# Nanobody substitutions against a CdiI C-terminal domain-containing protein

The target was a CdiI C-terminal domain-containing protein from Actinomycetes.

Target sequence: MGILSRYAEIVVLARDAKLVMDGLTKPDKSRPWQQSFIPIDDAIFSGAGYEFGSDECYMWIIQFYRNNWQGLLAHLESLPWPRPETVQVLIRDEEDDCFGLWMIYDGKLTEVNLPRTRREVDPRPGYGVLVREDSGISD

Starting nanobody, numbered sequentially along the chain: QVQLVESGGGLVQVGGSLRLSCVVSGSYDDNARVGWYRQAPGKRREMVADILANDEIYYAGSVKGRFTISRDNAKKTSYLQMNNVKPEDTGVYYCRLIWGKLYWGQGTQVTVSS

In silico complex, binder last:
Amino acid sequence: MGILSRYAEIVVLARDAKLVMDGLTKPDKSRPWQQSFIPIDDAIFSGAGYEFGSDECYMWIIQFYRNNWQGLLAHLESLPWPRPETVQVLIRDEEDDCFGLWMIYDGKLTEVNLPRTRREVDPRPGYGVLVREDSGISD
Amino acid sequence: QVQLVESGGGLVQVGGSLRLSCVVSGSYDDNARVGWYRQAPGKRREMVADILANDEIYYAGSVKGRFTISRDNAKKTSYLQMNNVKPEDTGVYYCRLIWGKLYWGQGTQVTVSS
């Protein structure tokens, strides 16, 4: 059993979630992951002239240099989301072909099957590798 | 309310050394994630070095072995020691802090001359 070190990016999209996510924008040594989410609210619209009348942030990103994000998905699932139906979690590590998608169904953060992809079994900790299915069209 | 001020930039000859400093003012914790980024003309800003809350340090491949990031929490200052500089190291260097949100300094110019 090896410990894998691989780069990963995780994006959380959610409505009305500022209070829920604020605690995750600062490090907390009691958690197994030490990175912090960065709210993405001002940079997207900088210079575009958009002024929304609220401080709503509905996009956060976190980056890992290593496989040190164990427990993050369970933690996100446990949060008291004001609108759980709006929660989308996108995950891509360096071995994935694309971002995978998780959404909350019946209080459980569940991977949504994306067309023309599959999750390959991986003995390493985590959810495996998301790959494109071979449709048999090539060659 | 958090402000970052870089200093120490300037002209340096190829193969030379330069030390950049970033003084952080305002309310934040020693656990804050601190990094240095750079931007060459016409290019996007890129990571140079990053210190995580657990003191793990990561470097861009292009600077590993030549640059060293450190911090002095008592002085609220982070440092980027640049050794054996190359022309491709030319650019504006920004310090960055993550604590509740992302904060950038105004940048300090580094120009490597032959």
């Amino acid at each position: 059993m090896g410990i894998l070190s691989r780069y990963a990016e995780i994006v959380v999209l959610a409505r009305d979630a500022k209070l829920v996510m604020d605690g995750l924008t600062k490090p907390d040594k009691s958690r197994p992951w030490q990175q912090s989410f960065i709210p993405i609210d001002d940079a997207i619209f900088s210079g575009a002239g958009y002024e929304f009348g609220s401080d709503e942030c509905y996009m956060w990103i976190i980056q890992f240099y290593r496989n040190n994000w164990q427990g993050l998905l369970a933690h996100l699932e446990s949060l008291p989301w004001p609108r759980p139906e709006t929660v989308q979690v996108l995950i891509r590590d360096e071995e994935d072909d694309c971002f995978g998608l998780w959404m909350i169904y019946d209080g459980k953060l569940t991977e949504v099957n994306l067309p023309r992809t599959r999750r390959e079994v991986d003995p390493r900790p985590g959810y495996g590798v998301l790959v494109r299915e071979d449709s048999g069209i090539s060659d | 309310q958090v402000q970052l001020v870089e200093s120490g930039g300037g002209l340096v000859q190829v193969g030379g050394s330069l030390r950049l400093s970033c003084v952080v003012s305002g309310s934040y914790d020693d656990n804050a994630r601190v990094g240095w980024y750079r931007q060459a003309p016409g290019k996007r800003r890129e990571m140079v070095a990053d210190i995580l809350a657990n003191d793990e340090i990561y470097y861009a491949g292009s600077v590993k072995g030549r640059f060293t990031i450190s911090r002095d929490n008592a002085k609220k200052t982070s440092y980027l020691q640049m050794n054996n500089v190359k022309p491709e190291d030319t650019g504006v260097y920004y310090c960055r802090l993550i604590w509740g949100k992302l904060y950038w300094g105004q940048g300090t110019q580094v120009t490597v001359s032959s």

Nothing was measured in a lab, and every structure and outcome here came from computational prediction.

## Step 1: aspartate in place of Asn31

The binder's Asn31, in CDR1, lay against the target's Lys29 and hydrogen-bonded to it. The thing to know about aspartate here is that it strengthened the predicted interaction, so it entered the running best.

Asp31 rested on the target's Pro27 instead. Elsewhere, binder Arg33 gained a hydrogen bond to the backbone of target Gln63, while binder Gly100 lost one to target Thr25. A short acidic side chain plausibly suited the nearby positive Lys29, although no salt bridge appeared in this model.

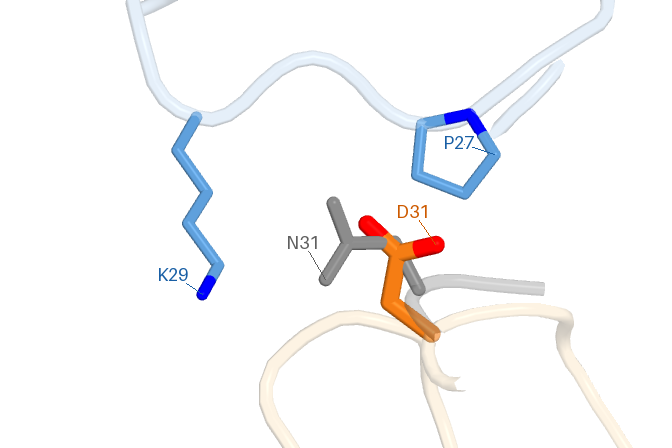
Aspartate (orange) in place of Asn31 (gray), with the target's Pro27 and Lys29 in blue. The close-ups each come from a single predicted structure, whose polar contacts are dashed; the text counts only contacts that most of the models share.

## Step 2: tyrosine in place of Asp31

This substitution put an aromatic ring where Asp31 had touched the target's Pro27. With tyrosine introduced, the verdict for predicted binding was severe impairment, and aspartate stayed.

The variant could not be placed reliably on the target. Added bulk and lost charge were both possible causes.

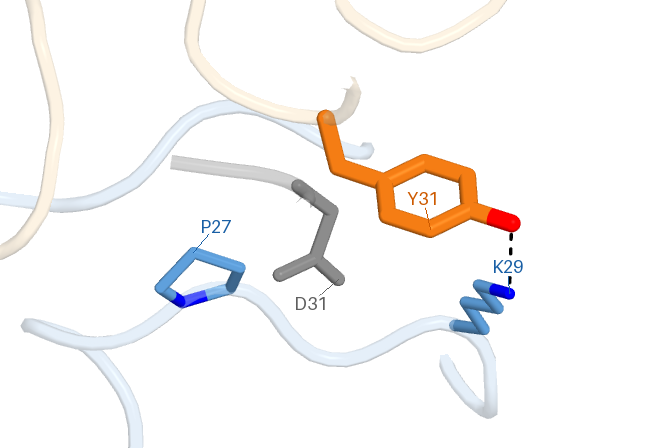
Tyrosine in place of Asp31, with the target's Pro27 and Lys29.

## Step 3: glutamine in place of Arg33

Arg33, in CDR1, hydrogen-bonded to the side chain and backbone of the target's Gln63. The glutamine variant was predicted to bind more tightly than the running best, and replaced it.

Gln33 bonded to the backbone of target Ser36. Binder Tyr37 gained a hydrogen bond to target Tyr65, binder Ile98 reached Ser36, and binder Leu52 moved from Tyr65 to target Gln34. The shorter, neutral side chain may have let its neighbours settle more snugly.

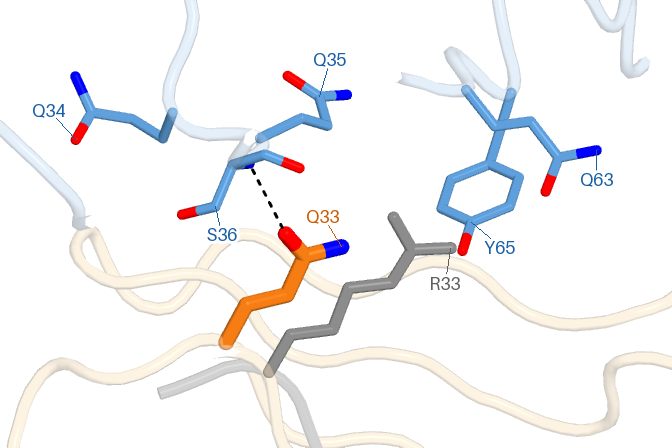
Glutamine in place of Arg33, with the target's Gln34, Ser36, Gln63 and Tyr65.

## Step 4: valine in place of Ala53

Ala53, in CDR2, sat against the target's Pro27. Owing to the valine, the modelled complex weakened, so alanine was retained.

Val53 touched the target's Lys29 and Gln34 as well as Pro27. Extra contacts need not mean a better fit: the branched, greasy side chain may have crowded these polar residues.

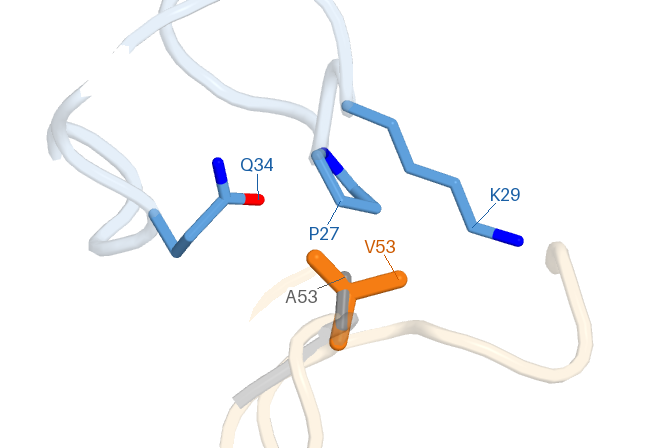
Valine in place of Ala53, with the target's Pro27, Lys29 and Gln34.

## Step 5: methionine in place of Asn54

Asn54, also in CDR2, leaned on the target's Gln34. In summary, methionine was a neutral change for predicted binding and was not adopted.

Met54 kept that contact, while binder Ala53 shifted from target Pro27 to Gln34. The asparagine amide seemed dispensable.

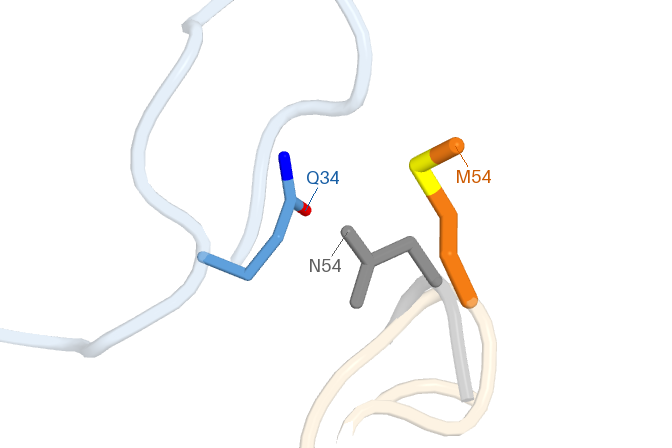
Methionine in place of Asn54, with the target's Gln34.

## Step 6: histidine in place of Gln33

The binder's Gln33 held a hydrogen bond to the backbone of target Ser36. The short version for histidine: worse expected binding, so glutamine stayed.

His33 only grazed the target's Pro27, Gln35 and Ser36. Its rigid ring probably could not reproduce the bonding geometry of glutamine's flexible side chain.

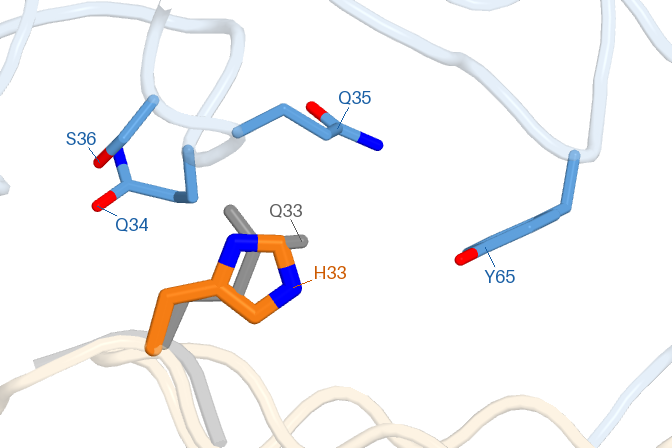
Histidine in place of Gln33, with the target's Gln34, Gln35, Ser36 and Tyr65.

## Step 7: glutamine in place of Tyr59

Tyr59, in CDR2, had no consistent contact with the target. The main point about glutamine was that it left the computed interaction about the same, and the running best stood.

Gln59 found no lasting partner either, suggesting that this position lay outside the interface.

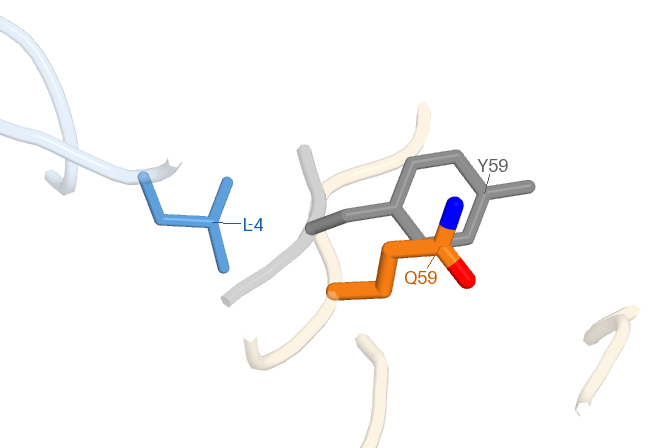
Glutamine in place of Tyr59, with the target's Leu4.

## Step 8: aspartate in place of Asn54

This substitution added a negative charge where Asn54 met the target's Gln34. The verdict for predicted binding was essentially no change, and asparagine remained.

Asp54 touched the same neutral residue, which apparently gave the charge little to work with.

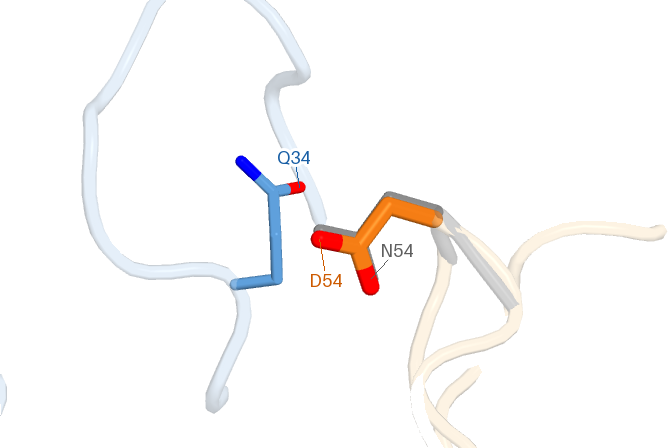
Aspartate in place of Asn54, with the target's Gln34.

## Step 9: serine in place of Ala32

Ala32, in CDR1, just brushed the target's Pro27. The serine variant was predicted to bind more tightly than the running best and was carried forward.

Ser32 still only brushed Pro27. The binder's Asp29 came to rest on that proline, while its Ala53 and Trp99 let go of it. Serine's own contacts did not explain the gain, though its hydroxyl may have adjusted the loop's shape.

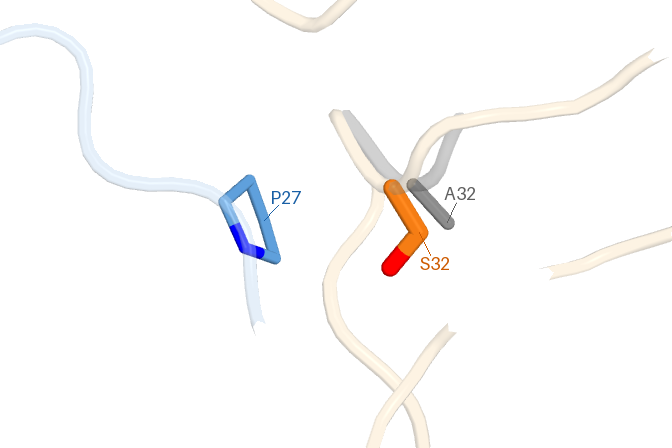
Serine in place of Ala32, with the target's Pro27.

## Step 10: tyrosine in place of Trp99

Trp99, in CDR3, lay along the target's Lys26. With tyrosine, the modelled complex held together much as before, and tryptophan was kept.

Tyr99 touched both Lys26 and the target's Pro27. Either aromatic ring seemed able to cover the lysine.

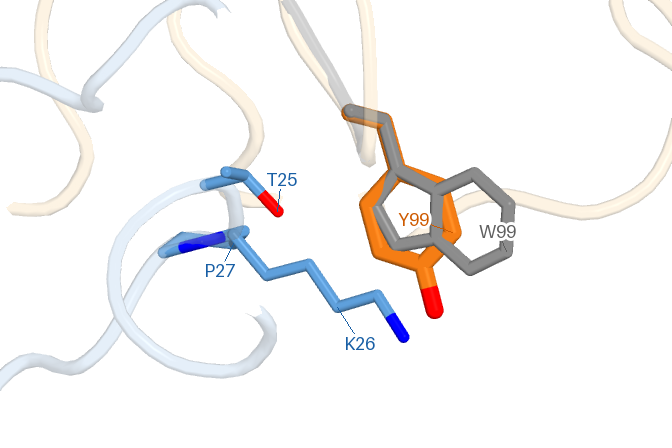
Tyrosine in place of Trp99, with the target's Thr25, Lys26 and Pro27.

## Step 11: isoleucine in place of Leu102

Leu102, in CDR3, made a hydrophobic contact with the target's Ile38. Summary for isoleucine: a large predicted setback, so leucine stayed.

No dependable binding arrangement emerged. The two residues are isomers, so shape was the likely issue, with isoleucine's branch next to the backbone perhaps disturbing CDR3.

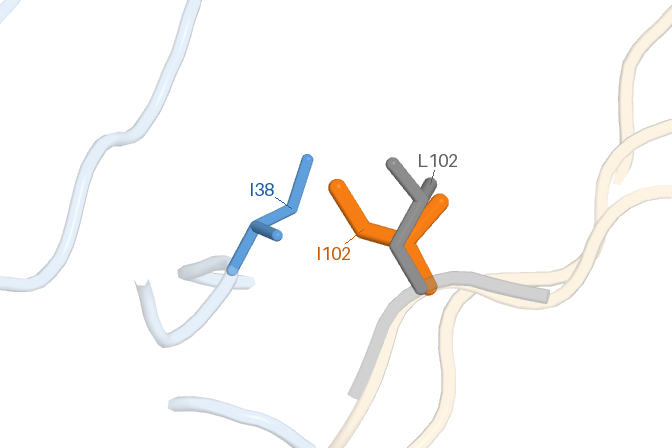
Isoleucine in place of Leu102, overlaid on the earlier design's pose, with the target's Ile38.

## Step 12: glycine in place of Lys101

Lys101, in CDR3, rested against the target's Pro39. The short version for glycine: worse predicted binding, and lysine was retained.

Gly101 hardly reached Pro39, and binder Trp99 replaced binder Asp29 against target Pro27. Removing lysine's long carbon chain probably cost packing and may have loosened the loop.

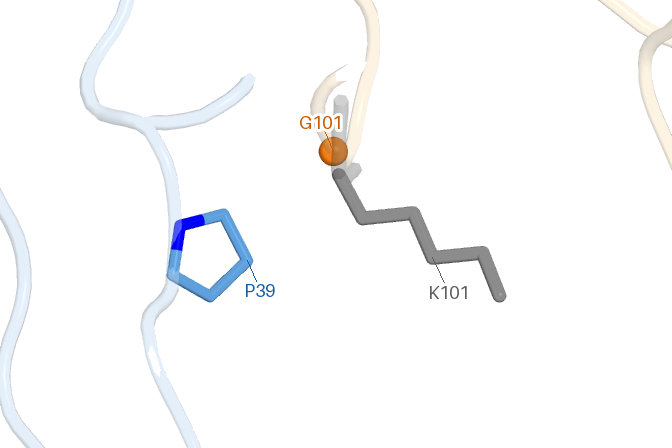
Glycine in place of Lys101, with the target's Pro39.

## Step 13: arginine in place of Gly100

Gly100, in CDR3, shared a backbone-to-backbone hydrogen bond with the target's Thr25. The thing to know about arginine is that it greatly weakened the predicted interaction, so glycine stayed.

The pose was too uncertain to read contacts from. Such a close backbone approach may have left no room for a large side chain, or required a bend that glycine makes most easily.

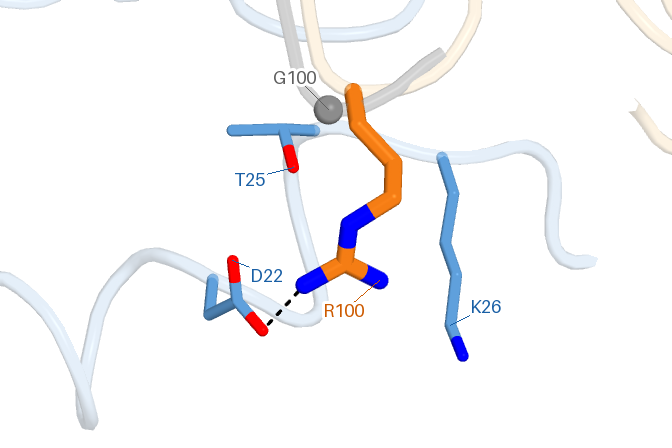
Arginine in place of Gly100, with the target's Asp22, Thr25 and Lys26.

## Step 14: methionine in place of Leu102

Here an unbranched hydrophobic side chain replaced the leucine touching target Ile38. Once methionine was introduced, the verdict for computed binding was severe impairment, and the running best was unchanged.

Met102 still touched Ile38, so the contacts did not account for the loss. Together with the isoleucine result, this suggested a need for leucine's particular shape.

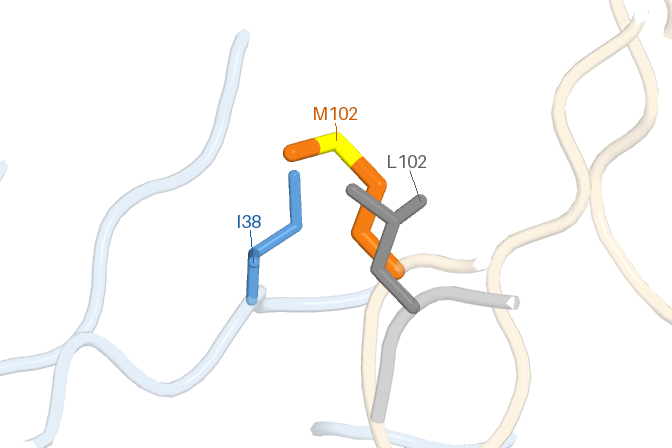
Methionine in place of Leu102, with the target's Ile38.

## Step 15: glutamate in place of Asp31

By now the binder's Asp31 both touched target Pro27 and formed a salt bridge with target Lys29. The glutamate variant was predicted to bind far less tightly than the running best and was dropped.

Glu31 kept both interactions and also pressed against Lys29. However, binder Asp29 left Pro27, and binder Tyr37 lost its hydrogen bond to target Tyr65. The extra methylene may have pushed the partners out of alignment.

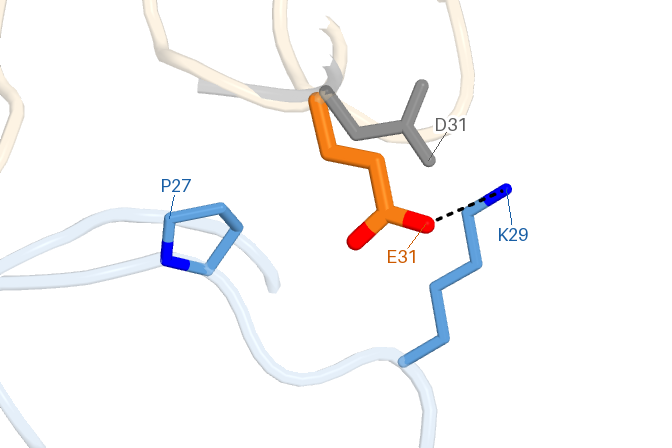
Glutamate in place of Asp31, with the target's Pro27 and Lys29.

## Step 16: arginine in place of Asn54

The binder's Asn54 still lay against target Gln34. With arginine there, the modelled complex stayed about as strong, and asparagine was kept.

Arg54 hydrogen-bonded to the backbones of the target's Lys29 and Arg31 and lay against Lys29 and Gln34. Binder Ala53 also reached Gln34. The cost of ordering and desolvating a long, charged side chain may have offset the new bonds.

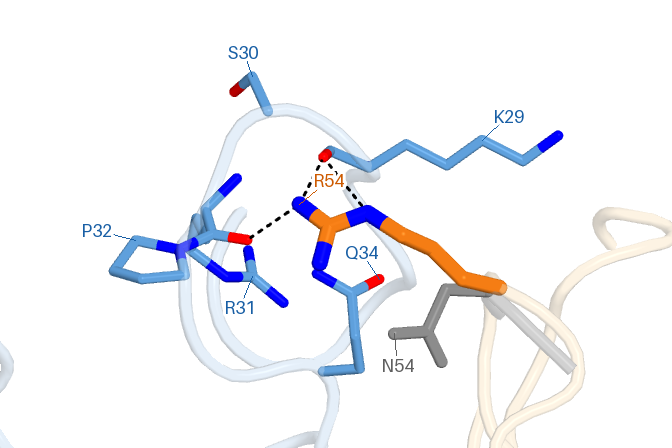
Arginine in place of Asn54, with the target's Lys29, Arg31 and Gln34.

## The final design and what this target wants

The overall best carried aspartate in place of Asn31, serine in place of Ala32 and glutamine in place of Arg33. Its predicted binding was far better than the starting design's, with moderate confidence in the modelled interface.

Final sequence: QVQLVESGGGLVQVGGSLRLSCVVSGSYDDDSQVGWYRQAPGKRREMVADILANDEIYYAGSVKGRFTISRDNAKKTSYLQMNNVKPEDTGVYYCRLIWGKLYWGQGTQVTVSS

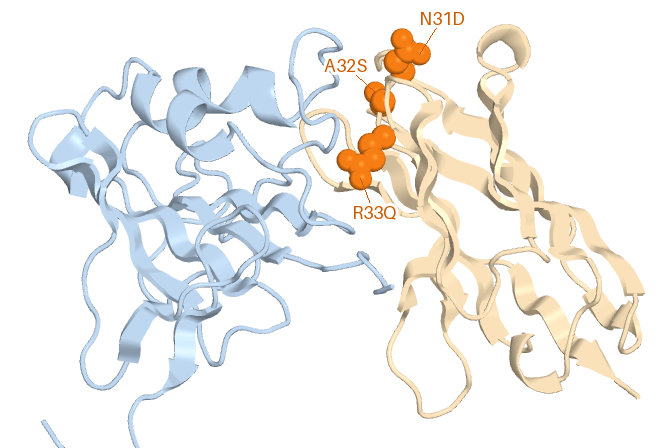
The final complex, with the target pale blue, the binder pale orange and the side chains changed from the start as orange spheres.

In CDR1, the predictions favored a short acid at 31 beside the target's Pro27 and Lys29, serine at 32, and glutamine at 33 to reach the backbone of target Ser36. In CDR3, they favored glycine at 100 against target Thr25, lysine at 101 over target Pro39, and specifically leucine at 102 on target Ile38. Tryptophan and tyrosine served similarly at 99, and positions 54 and 59 tolerated what was tried.

The binder's Tyr37, Met47, Asp50 and Tyr58 surrounded target Tyr65, while its Leu52 and Ile98 added packing, but none of these was varied.

The predictions argued against tyrosine or glutamate at 31, arginine or histidine at 33, valine at 53, arginine at 100, glycine at 101, and isoleucine or methionine at 102. Overall, they seemed to favor side chains of closely fitting length and shape over those that simply added contacts.